Scientist: The surface this nanobody covers is a patch of strands and adjoining loops, with leucines and a tryptophan among charged side chains. It belongs to a BON domain-containing protein from an unclassified Methylobacterium.

The target sequence is: MAKNSSGSRGKTNPEIEPAYRALVLGKDGSLVGSVRLDSRNDEEACARAKALVDGHAIELWQGVRFIEHFPMGD

The starting nanobody is: EVQLQASGGGLVQPGGSLRLSCAASGITVSDNIMSWYRQAPGKQREVVATIFPGGITRYQDSVEGRFTISRDMAKNTVYLQMNSLKPEDTAVYFCNAFDISGDGNQYWGQGTQVTVSS

Here is the predicted structure of the unmutated complex.
């Protein structure tokens, strides 16, 4: 009973959910770097990832889940 | 401890084929962004092919249609099948893993030399 089954709610401790990451891509698609985002949801993470676009395309992931590709610009 | 062991390089004639292998330990290839990079003498290292956790692949324009990246989950190994090789494909090829779900580190294998010459 004292196990961690606060169940569906408390669930999964936030630390168990994979972090959002913005991958910084070179023009050839290489991984130049990455930035971990402390975002609460996809919408917030997308907004923060878009703000990182500056001469490099950005790809937003949460763990192994792909969310969106933000191109470097036209 | 993460180890990536690349192999399969060699000397081939133009138009020939090679298959590179990258045997991984300490990571699971399907949980990582796996890439092949190459570096020719005097040039910057460049990404050639990438396979993502969901199985989507991406290729540098100059190799698309000729190279195929794939993986074997049972062997925890990533491959690069290289067909219709050209002299400009001559380079040292490196396997790379990016741990997108974990600590965000990249891991590099030792290079394997591919030489395309008549």
């Amino acid at each position: 009973m004292a196990k961690n089954s606060s169940g569906s709610r408390g669930k999964t401790n936030p630390e168990i959910e994979p972090a959002y990451r913005a991958l910084v891509l070179g023009k050839d698609g290489s991984l130049v770097g990455s930035v971990r985002l402390d975002s609460r949801n996809d919408e917030e993470a997308c907004a923060r990832a878009k703000a990182l676009v500056d001469g490099h395309a950005i790809e937003l992931w949460q763990g192994v889940r792909f969310i969106e590709h933000f191109p470097m610009g036209d | 401890e993460v180890q990536l062991q690349a192999s399969g390089g060699g000397l081939v004639q133009p138009g020939g084929s090679l298959r590179l292998s990258c045997a991984a330990s300490g990571i699971t290839v399907s949980d990582n962004i796996m890439s092949w990079y190459r570096q020719a003498p005097g040039k910057q290292r460049e990404v050639v092919a990438t396979i993502f956790p969901g199985g989507i692949t991406r290729y540098q324009d100059s190799v698309e249609g000729r190279f195929t990246i794939s993986r074997d989950m049972a062997k925890n190994t990533v491959y690069l099948q290289m067909n219709s090789l050209k002299p400009e494909d001559t380079a040292v090829y490196f396997c790379n893993a990016f741990d997108i779900s974990g600590d965000g580190n990249q891991y590099w294998g030792q290079g394997t030399q591919v030489t395309v010459s008549s």

How do they meet?

Colleague: Every structure and binding outcome here is computed by prediction, and none is measured. Numbering runs sequentially along each chain, without an antibody scheme. The binder's framework residues Tyr37 and Val47 meet the target's loop from Asp28 to Leu31. In CDR2, Phe52 and Pro53 lie against target Trp61, and Arg58 pairs with target Glu59. In CDR3, Phe98 and Ile100 share target Leu23.

Scientist: Call the best design so far the parent, and take each swap as a change to that binder. Is the isoleucine 56 to arginine mutant a poorer binder than the start?

Colleague: No, it is predicted to bind better, and becomes the parent. Ile56, in CDR2, has no lasting contact with the target. Arginine's long, positive side chain forms a salt bridge with target Glu59, which probably explains the gain.

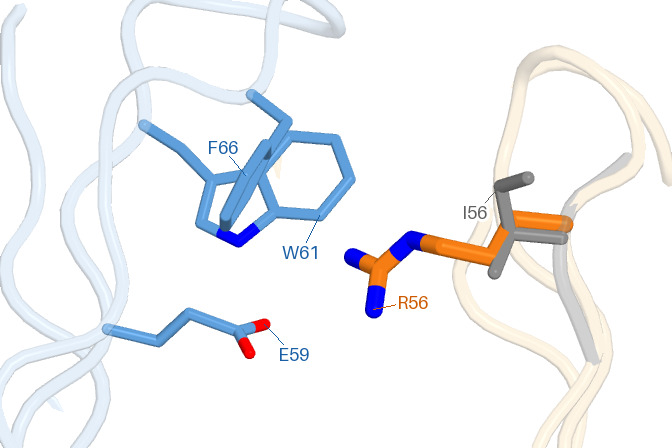
Isoleucine 56 to arginine, with the old side chain gray, the new one orange, and target Glu59, Trp61 and Phe66 blue. The close-ups each come from a single predicted structure, whose polar contacts are dashed; only those that persist from model to model count as bonds in the text.

Scientist: Any binding benefit from proline 53 to leucine?

Colleague: None, it is a large predicted liability. Pro53 nestles against target Trp61 and Val64, and the mutant cannot be placed reliably. Proline's compact ring restricts the backbone and may hold CDR2 in a shape that fits.

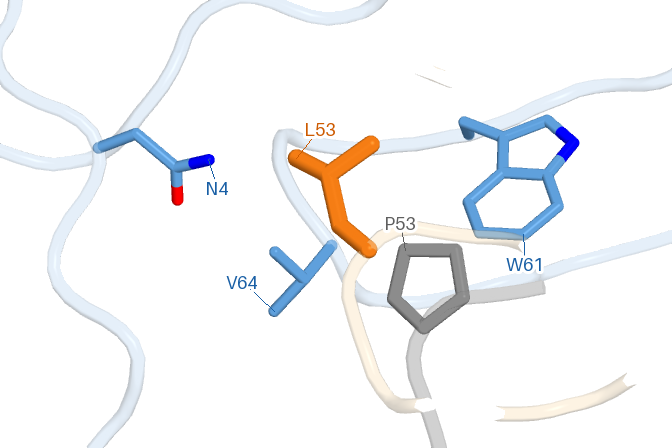
Proline 53 to leucine, with target Trp61 and Val64.

Scientist: Does isoleucine 33 to threonine make the binder stick better?

Colleague: No, predicted binding is far worse. In the parent, Ile33 of CDR1 touches target Leu31 and Trp61. No dependable arrangement emerges with threonine, which is plausibly too small and polar for those oily neighbors.

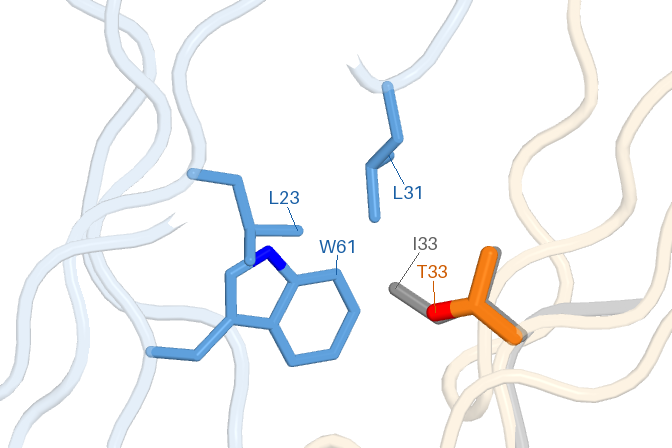
Isoleucine 33 to threonine, with target Leu23, Leu31 and Trp61.

Scientist: If we swap isoleucine 100 to tyrosine, does binding suffer?

Colleague: Yes, it is expected to. Ile100 spans target Arg21, Leu23, Trp61, Gly63 and Val64. Tyr100 makes backbone-mediated hydrogen bonds with that arginine and glycine but leaves the hydrophobic residues, and binder Pro53 loses its contacts too. The bulky ring seems to unsettle a close fit.

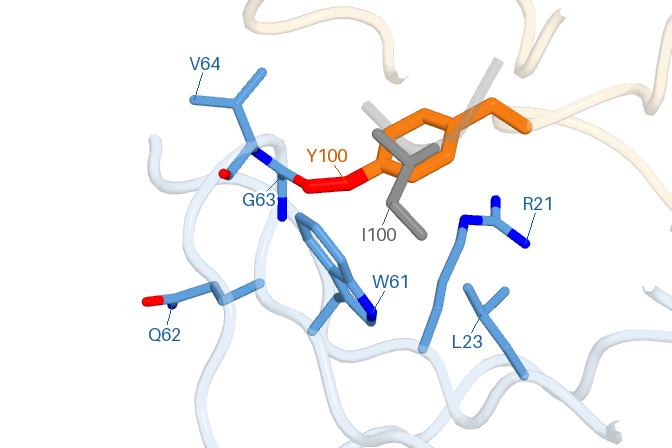
Isoleucine 100 to tyrosine, with target Arg21, Leu23, Trp61, Gly63 and Val64.

Scientist: Is the isoleucine 100 to threonine mutant a poorer binder than the parent?

Colleague: Yes, poorer in the prediction, so isoleucine stays. There is no trustworthy pose to inspect. Threonine keeps isoleucine's branching near the backbone, which suggests that this spot also needs its nonpolar bulk.

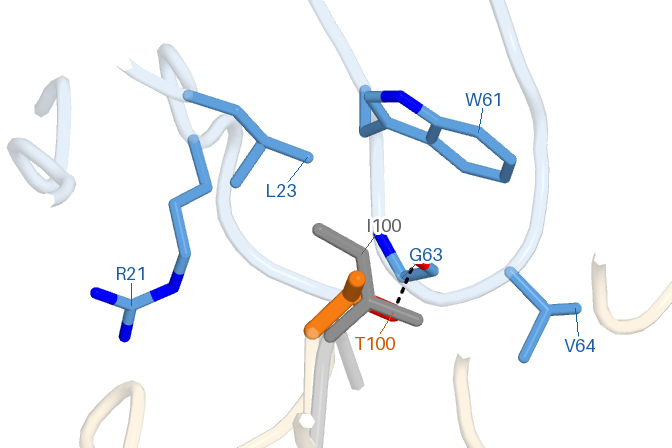
Isoleucine 100 to threonine, with target Arg21, Leu23 and Trp61.

Scientist: Is anything gained from arginine 58 to lysine?

Colleague: No predicted benefit and no harm, so the parent stands. Lysine keeps the charge but loses the salt bridge to target Glu59 and finds no stable partner. That bridge appears dispensable, perhaps because binder Arg56 already engages the same glutamate.

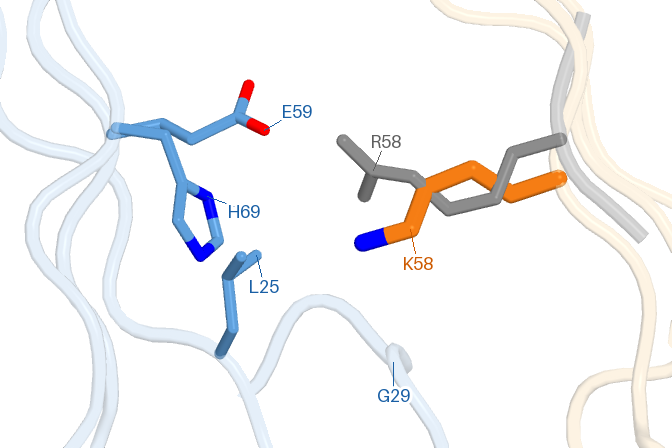
Arginine 58 to lysine, with target Leu25, Gly29 and Glu59.

Scientist: Does phenylalanine 52 to tyrosine tighten the hold on the target?

Colleague: Yes, it improves predicted binding and is carried forward. Either ring rests against target Trp61. Elsewhere, binder Gln106 settles against target Leu31, and binder Arg58 gives up its salt bridge. The added hydroxyl shows no bond of its own, so the contacts leave the gain largely unexplained.

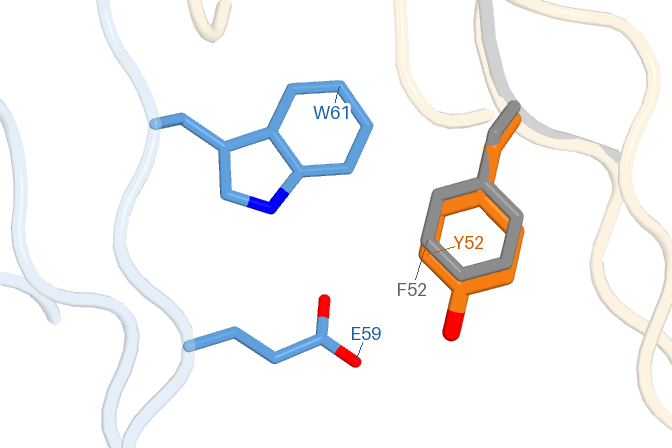
Phenylalanine 52 to tyrosine, with target Glu59 and Trp61.

Scientist: Would binding suffer with arginine 56 to tyrosine?

Colleague: Yes, modelled binding suffers. The salt bridge to target Glu59 disappears, and tyrosine establishes nothing in its place. A neutral ring seems a poor substitute for a positive charge facing this acid.

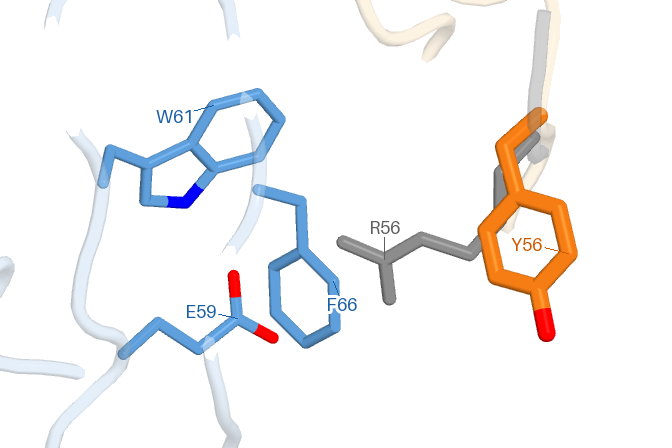
Arginine 56 to tyrosine, with target Glu59, Trp61 and Phe66.

Scientist: Does proline 53 to histidine give a poorer binder than the parent?

Colleague: Yes, a poorer one by prediction. Histidine still meets target Trp61 and Val64, and adds a hydrogen bond to the backbone of target Gly63. However, binder Arg56 loses its salt bridge and CDR3 loses some packing, despite gains elsewhere. As with leucine, replacing proline may disturb how CDR2 sits.

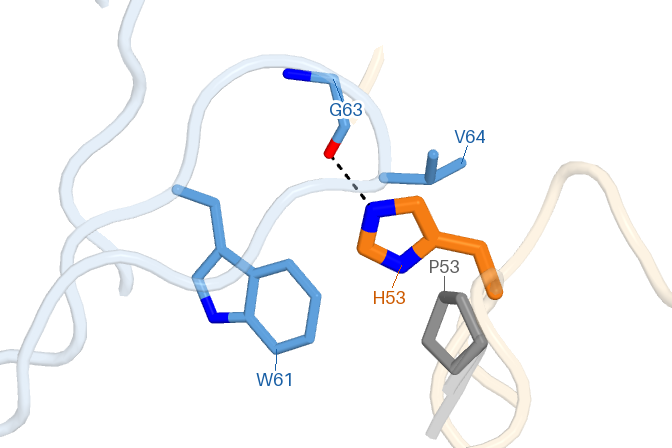
Proline 53 to histidine, with target Trp61, Gly63 and Val64.

Scientist: Any benefit from aspartate 103 to glutamate?

Colleague: Neither benefit nor harm is predicted, and aspartate stays. Asp103, in CDR3, hydrogen bonds through its backbone to target Arg21, whereas glutamate only grazes that residue. With the charge conserved, the extra length and lost bond apparently matter little.

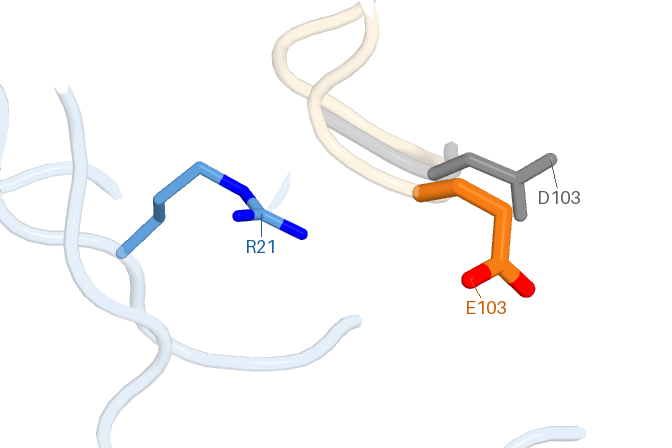
Aspartate 103 to glutamate, with target Arg21.

Scientist: Does tyrosine 52 to isoleucine help the binder stick?

Colleague: No, it makes computed binding worse. Isoleucine still reaches target Trp61, but binder Arg58 replaces Arg56 as the partner of target Glu59, and binder Ile100 slips off target Gly63 and Val64. A flat aromatic ring may seat this region better than a branched chain.

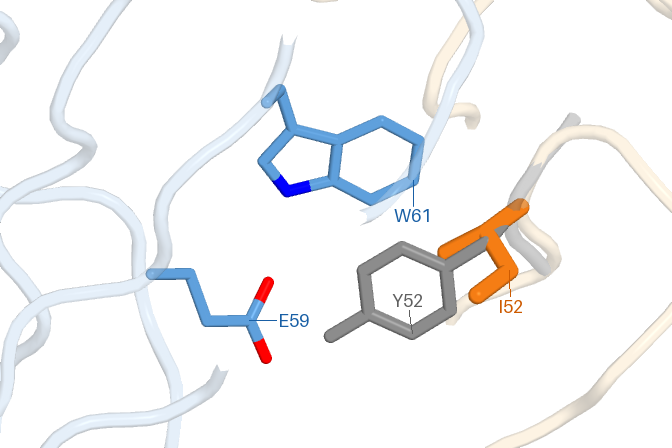
Tyrosine 52 to isoleucine, with target Glu59 and Trp61.

Scientist: If we change serine 101 to glutamate, does binding suffer?

Colleague: Yes, in the prediction it does. Ser101, in CDR3, lies against target Gly63. Glutamate shifts to target Val64, while binder Ile100 loses touch with both and gains a backbone hydrogen bond to target Arg21. A longer, charged side chain may be awkward beside this uncharged turn.

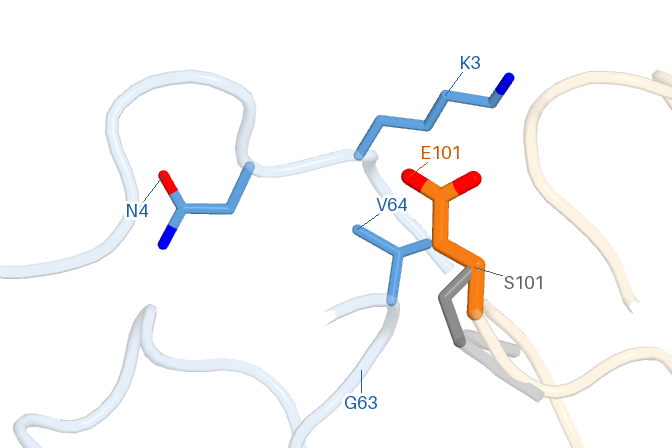
Serine 101 to glutamate, with target Gly63 and Val64.

Scientist: Is the arginine 58 to tyrosine mutant a poorer binder?

Colleague: No, it is predicted to be far better, and is the new parent. By now Arg58 hydrogen bonds to the backbone of target Asp28. Tyrosine keeps that bond and also lies against target Gly29. Glycine leaves its backbone exposed, which probably suits a flat ring. Other contacts shift as well: binder Ile33 gains target Leu31, while binder Ile100 leaves target Gly63 and Val64.

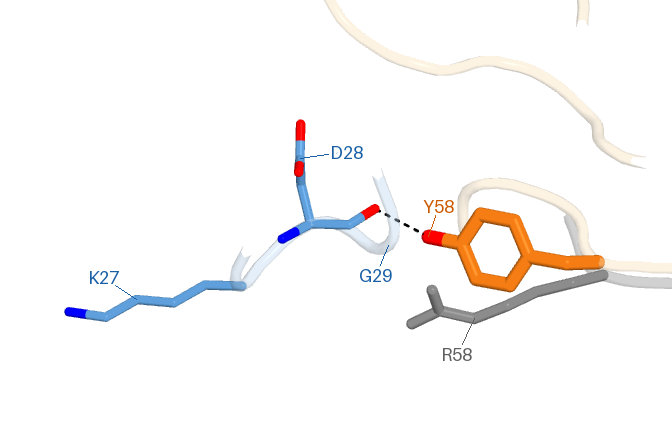
Arginine 58 to tyrosine, with target Lys27, Asp28 and Gly29.

Scientist: In this parent, any benefit from arginine 56 to isoleucine?

Colleague: None, restoring the starting residue carries a large predicted cost. Isoleucine again finds no lasting partner, and the bridge to target Glu59 is gone. With tyrosine at binder position 58, no arginine there can take over, which may deepen the loss.

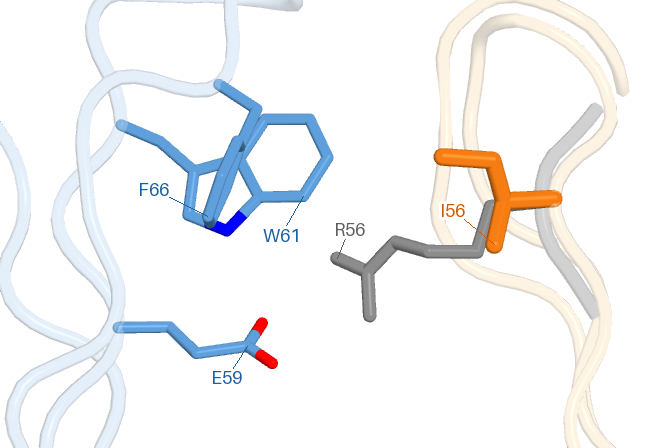
Arginine 56 to isoleucine, with target Glu59, Trp61 and Phe66.

Scientist: Does phenylalanine 98 to leucine make it stick better?

Colleague: Yes, modelled binding improves, and this mutant becomes the parent. Leucine keeps the contacts with target Leu23, Leu31 and Gly33, giving up Ser34. Binder Gln106 gains a hydrogen bond to the backbone of target Val32. The smaller hydrophobic side chain may let CDR3 settle closer to that strand.

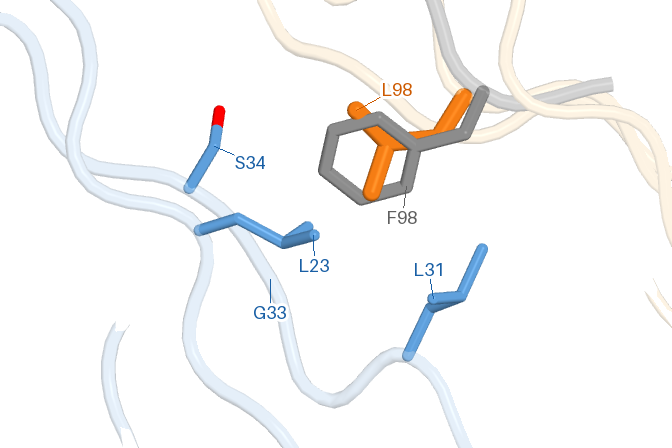
Phenylalanine 98 to leucine, with target Leu23, Leu31, Gly33 and Ser34.

Scientist: Would tyrosine 58 to aspartate hurt binding?

Colleague: Yes, predicted binding falls sharply. Aspartate keeps neither the bond to target Asp28 nor the contact with target Gly29. It is probably too short, and its negative charge may be unwelcome near the target's acids.

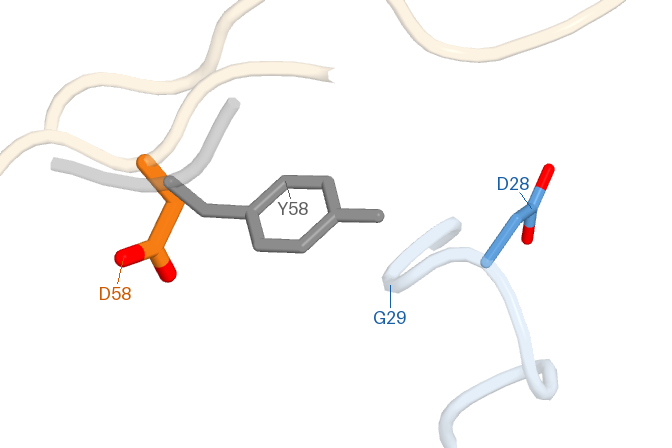
Tyrosine 58 to aspartate, with target Asp28 and Gly29.

Scientist: Is the tyrosine 58 to arginine mutant poorer than the parent?

Colleague: Yes, it is expected to bind far more poorly. Arginine merely brushes target Gly29 and lacks the bond to target Asp28. Since neither charge replaces tyrosine, its ring and hydroxyl look like what suits this loop.

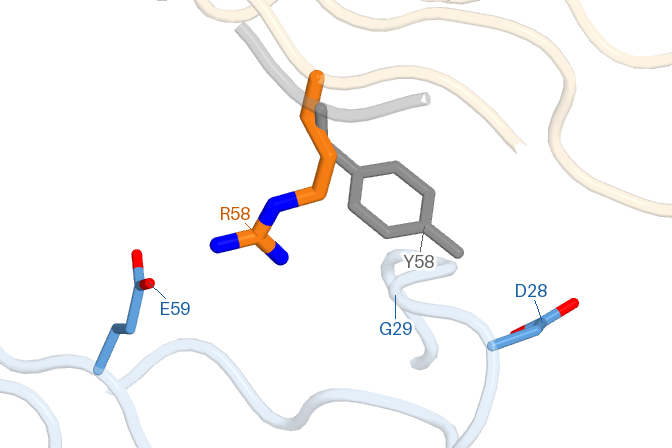
Tyrosine 58 to arginine, with target Asp28, Gly29 and Glu59.

Scientist: Any binding benefit from isoleucine 100 to leucine?

Colleague: None, it is a large predicted liability. Here Ile100 rests against target Arg21 and Trp61. Leucine bonds through its backbone to that arginine and touches target Leu23, Trp61 and Gly63, but binder Ile33, Leu98 and Ser101 all lose some packing. The side chains are isomers, so the position of the branch is the likely cause.

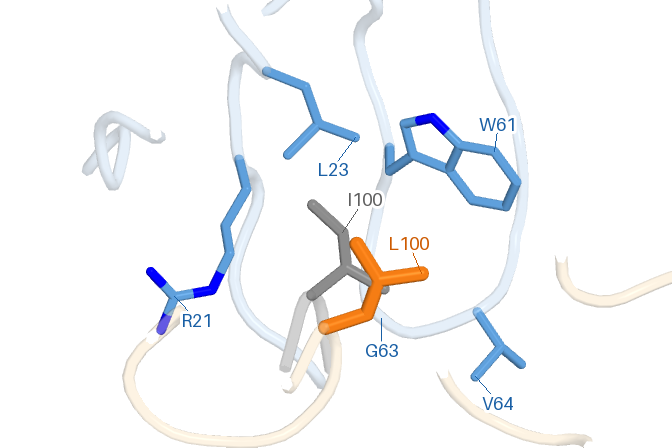
Isoleucine 100 to leucine, with target Arg21, Leu23, Trp61 and Gly63.

Scientist: Which design comes out best overall?

Colleague: The one combining isoleucine 56 to arginine, phenylalanine 52 to tyrosine, arginine 58 to tyrosine and phenylalanine 98 to leucine. It is predicted to bind far better than the start, with a confidently modelled interface.

Its sequence is: EVQLQASGGGLVQPGGSLRLSCAASGITVSDNIMSWYRQAPGKQREVVATIYPGGRTYYQDSVEGRFTISRDMAKNTVYLQMNSLKPEDTAVYFCNALDISGDGNQYWGQGTQVTVSS

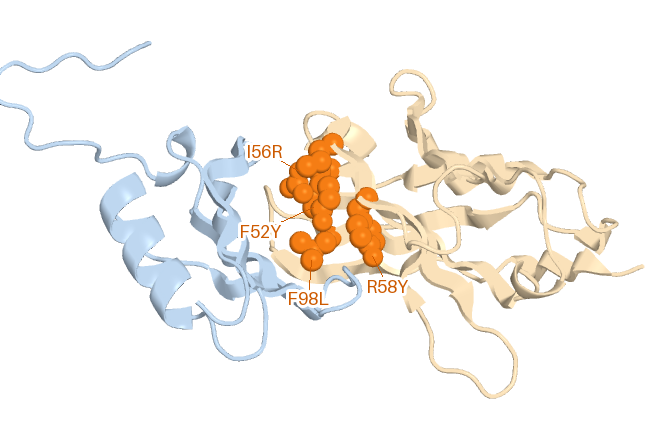
The final complex, with the target pale blue, the binder pale orange, and side chains that differ from the start as orange spheres.

Scientist: So what does this target want from a binder?

Colleague: The predictions favor closely fitted hydrophobic cover for target Leu23, Leu31 and Trp61. On the binder, that means isoleucine at 33 and 100, leucine at 98, proline at 53 and an aromatic ring, preferably tyrosine, at 52. Around that patch, they favor binder Arg56 opposite target Glu59 and binder Tyr58 along target Asp28 and Gly29, a loop the framework also holds. Binder position 103 accepts either acid.

They disfavor removing the binder's charge at 56, trading its Tyr58 for a charged residue, putting threonine at 33 or glutamate at 101, and replacing Pro53 or Ile100. At those last positions, even a swap that adds a hydrogen bond lowers predicted binding, apparently because it disturbs the fit of its neighbors.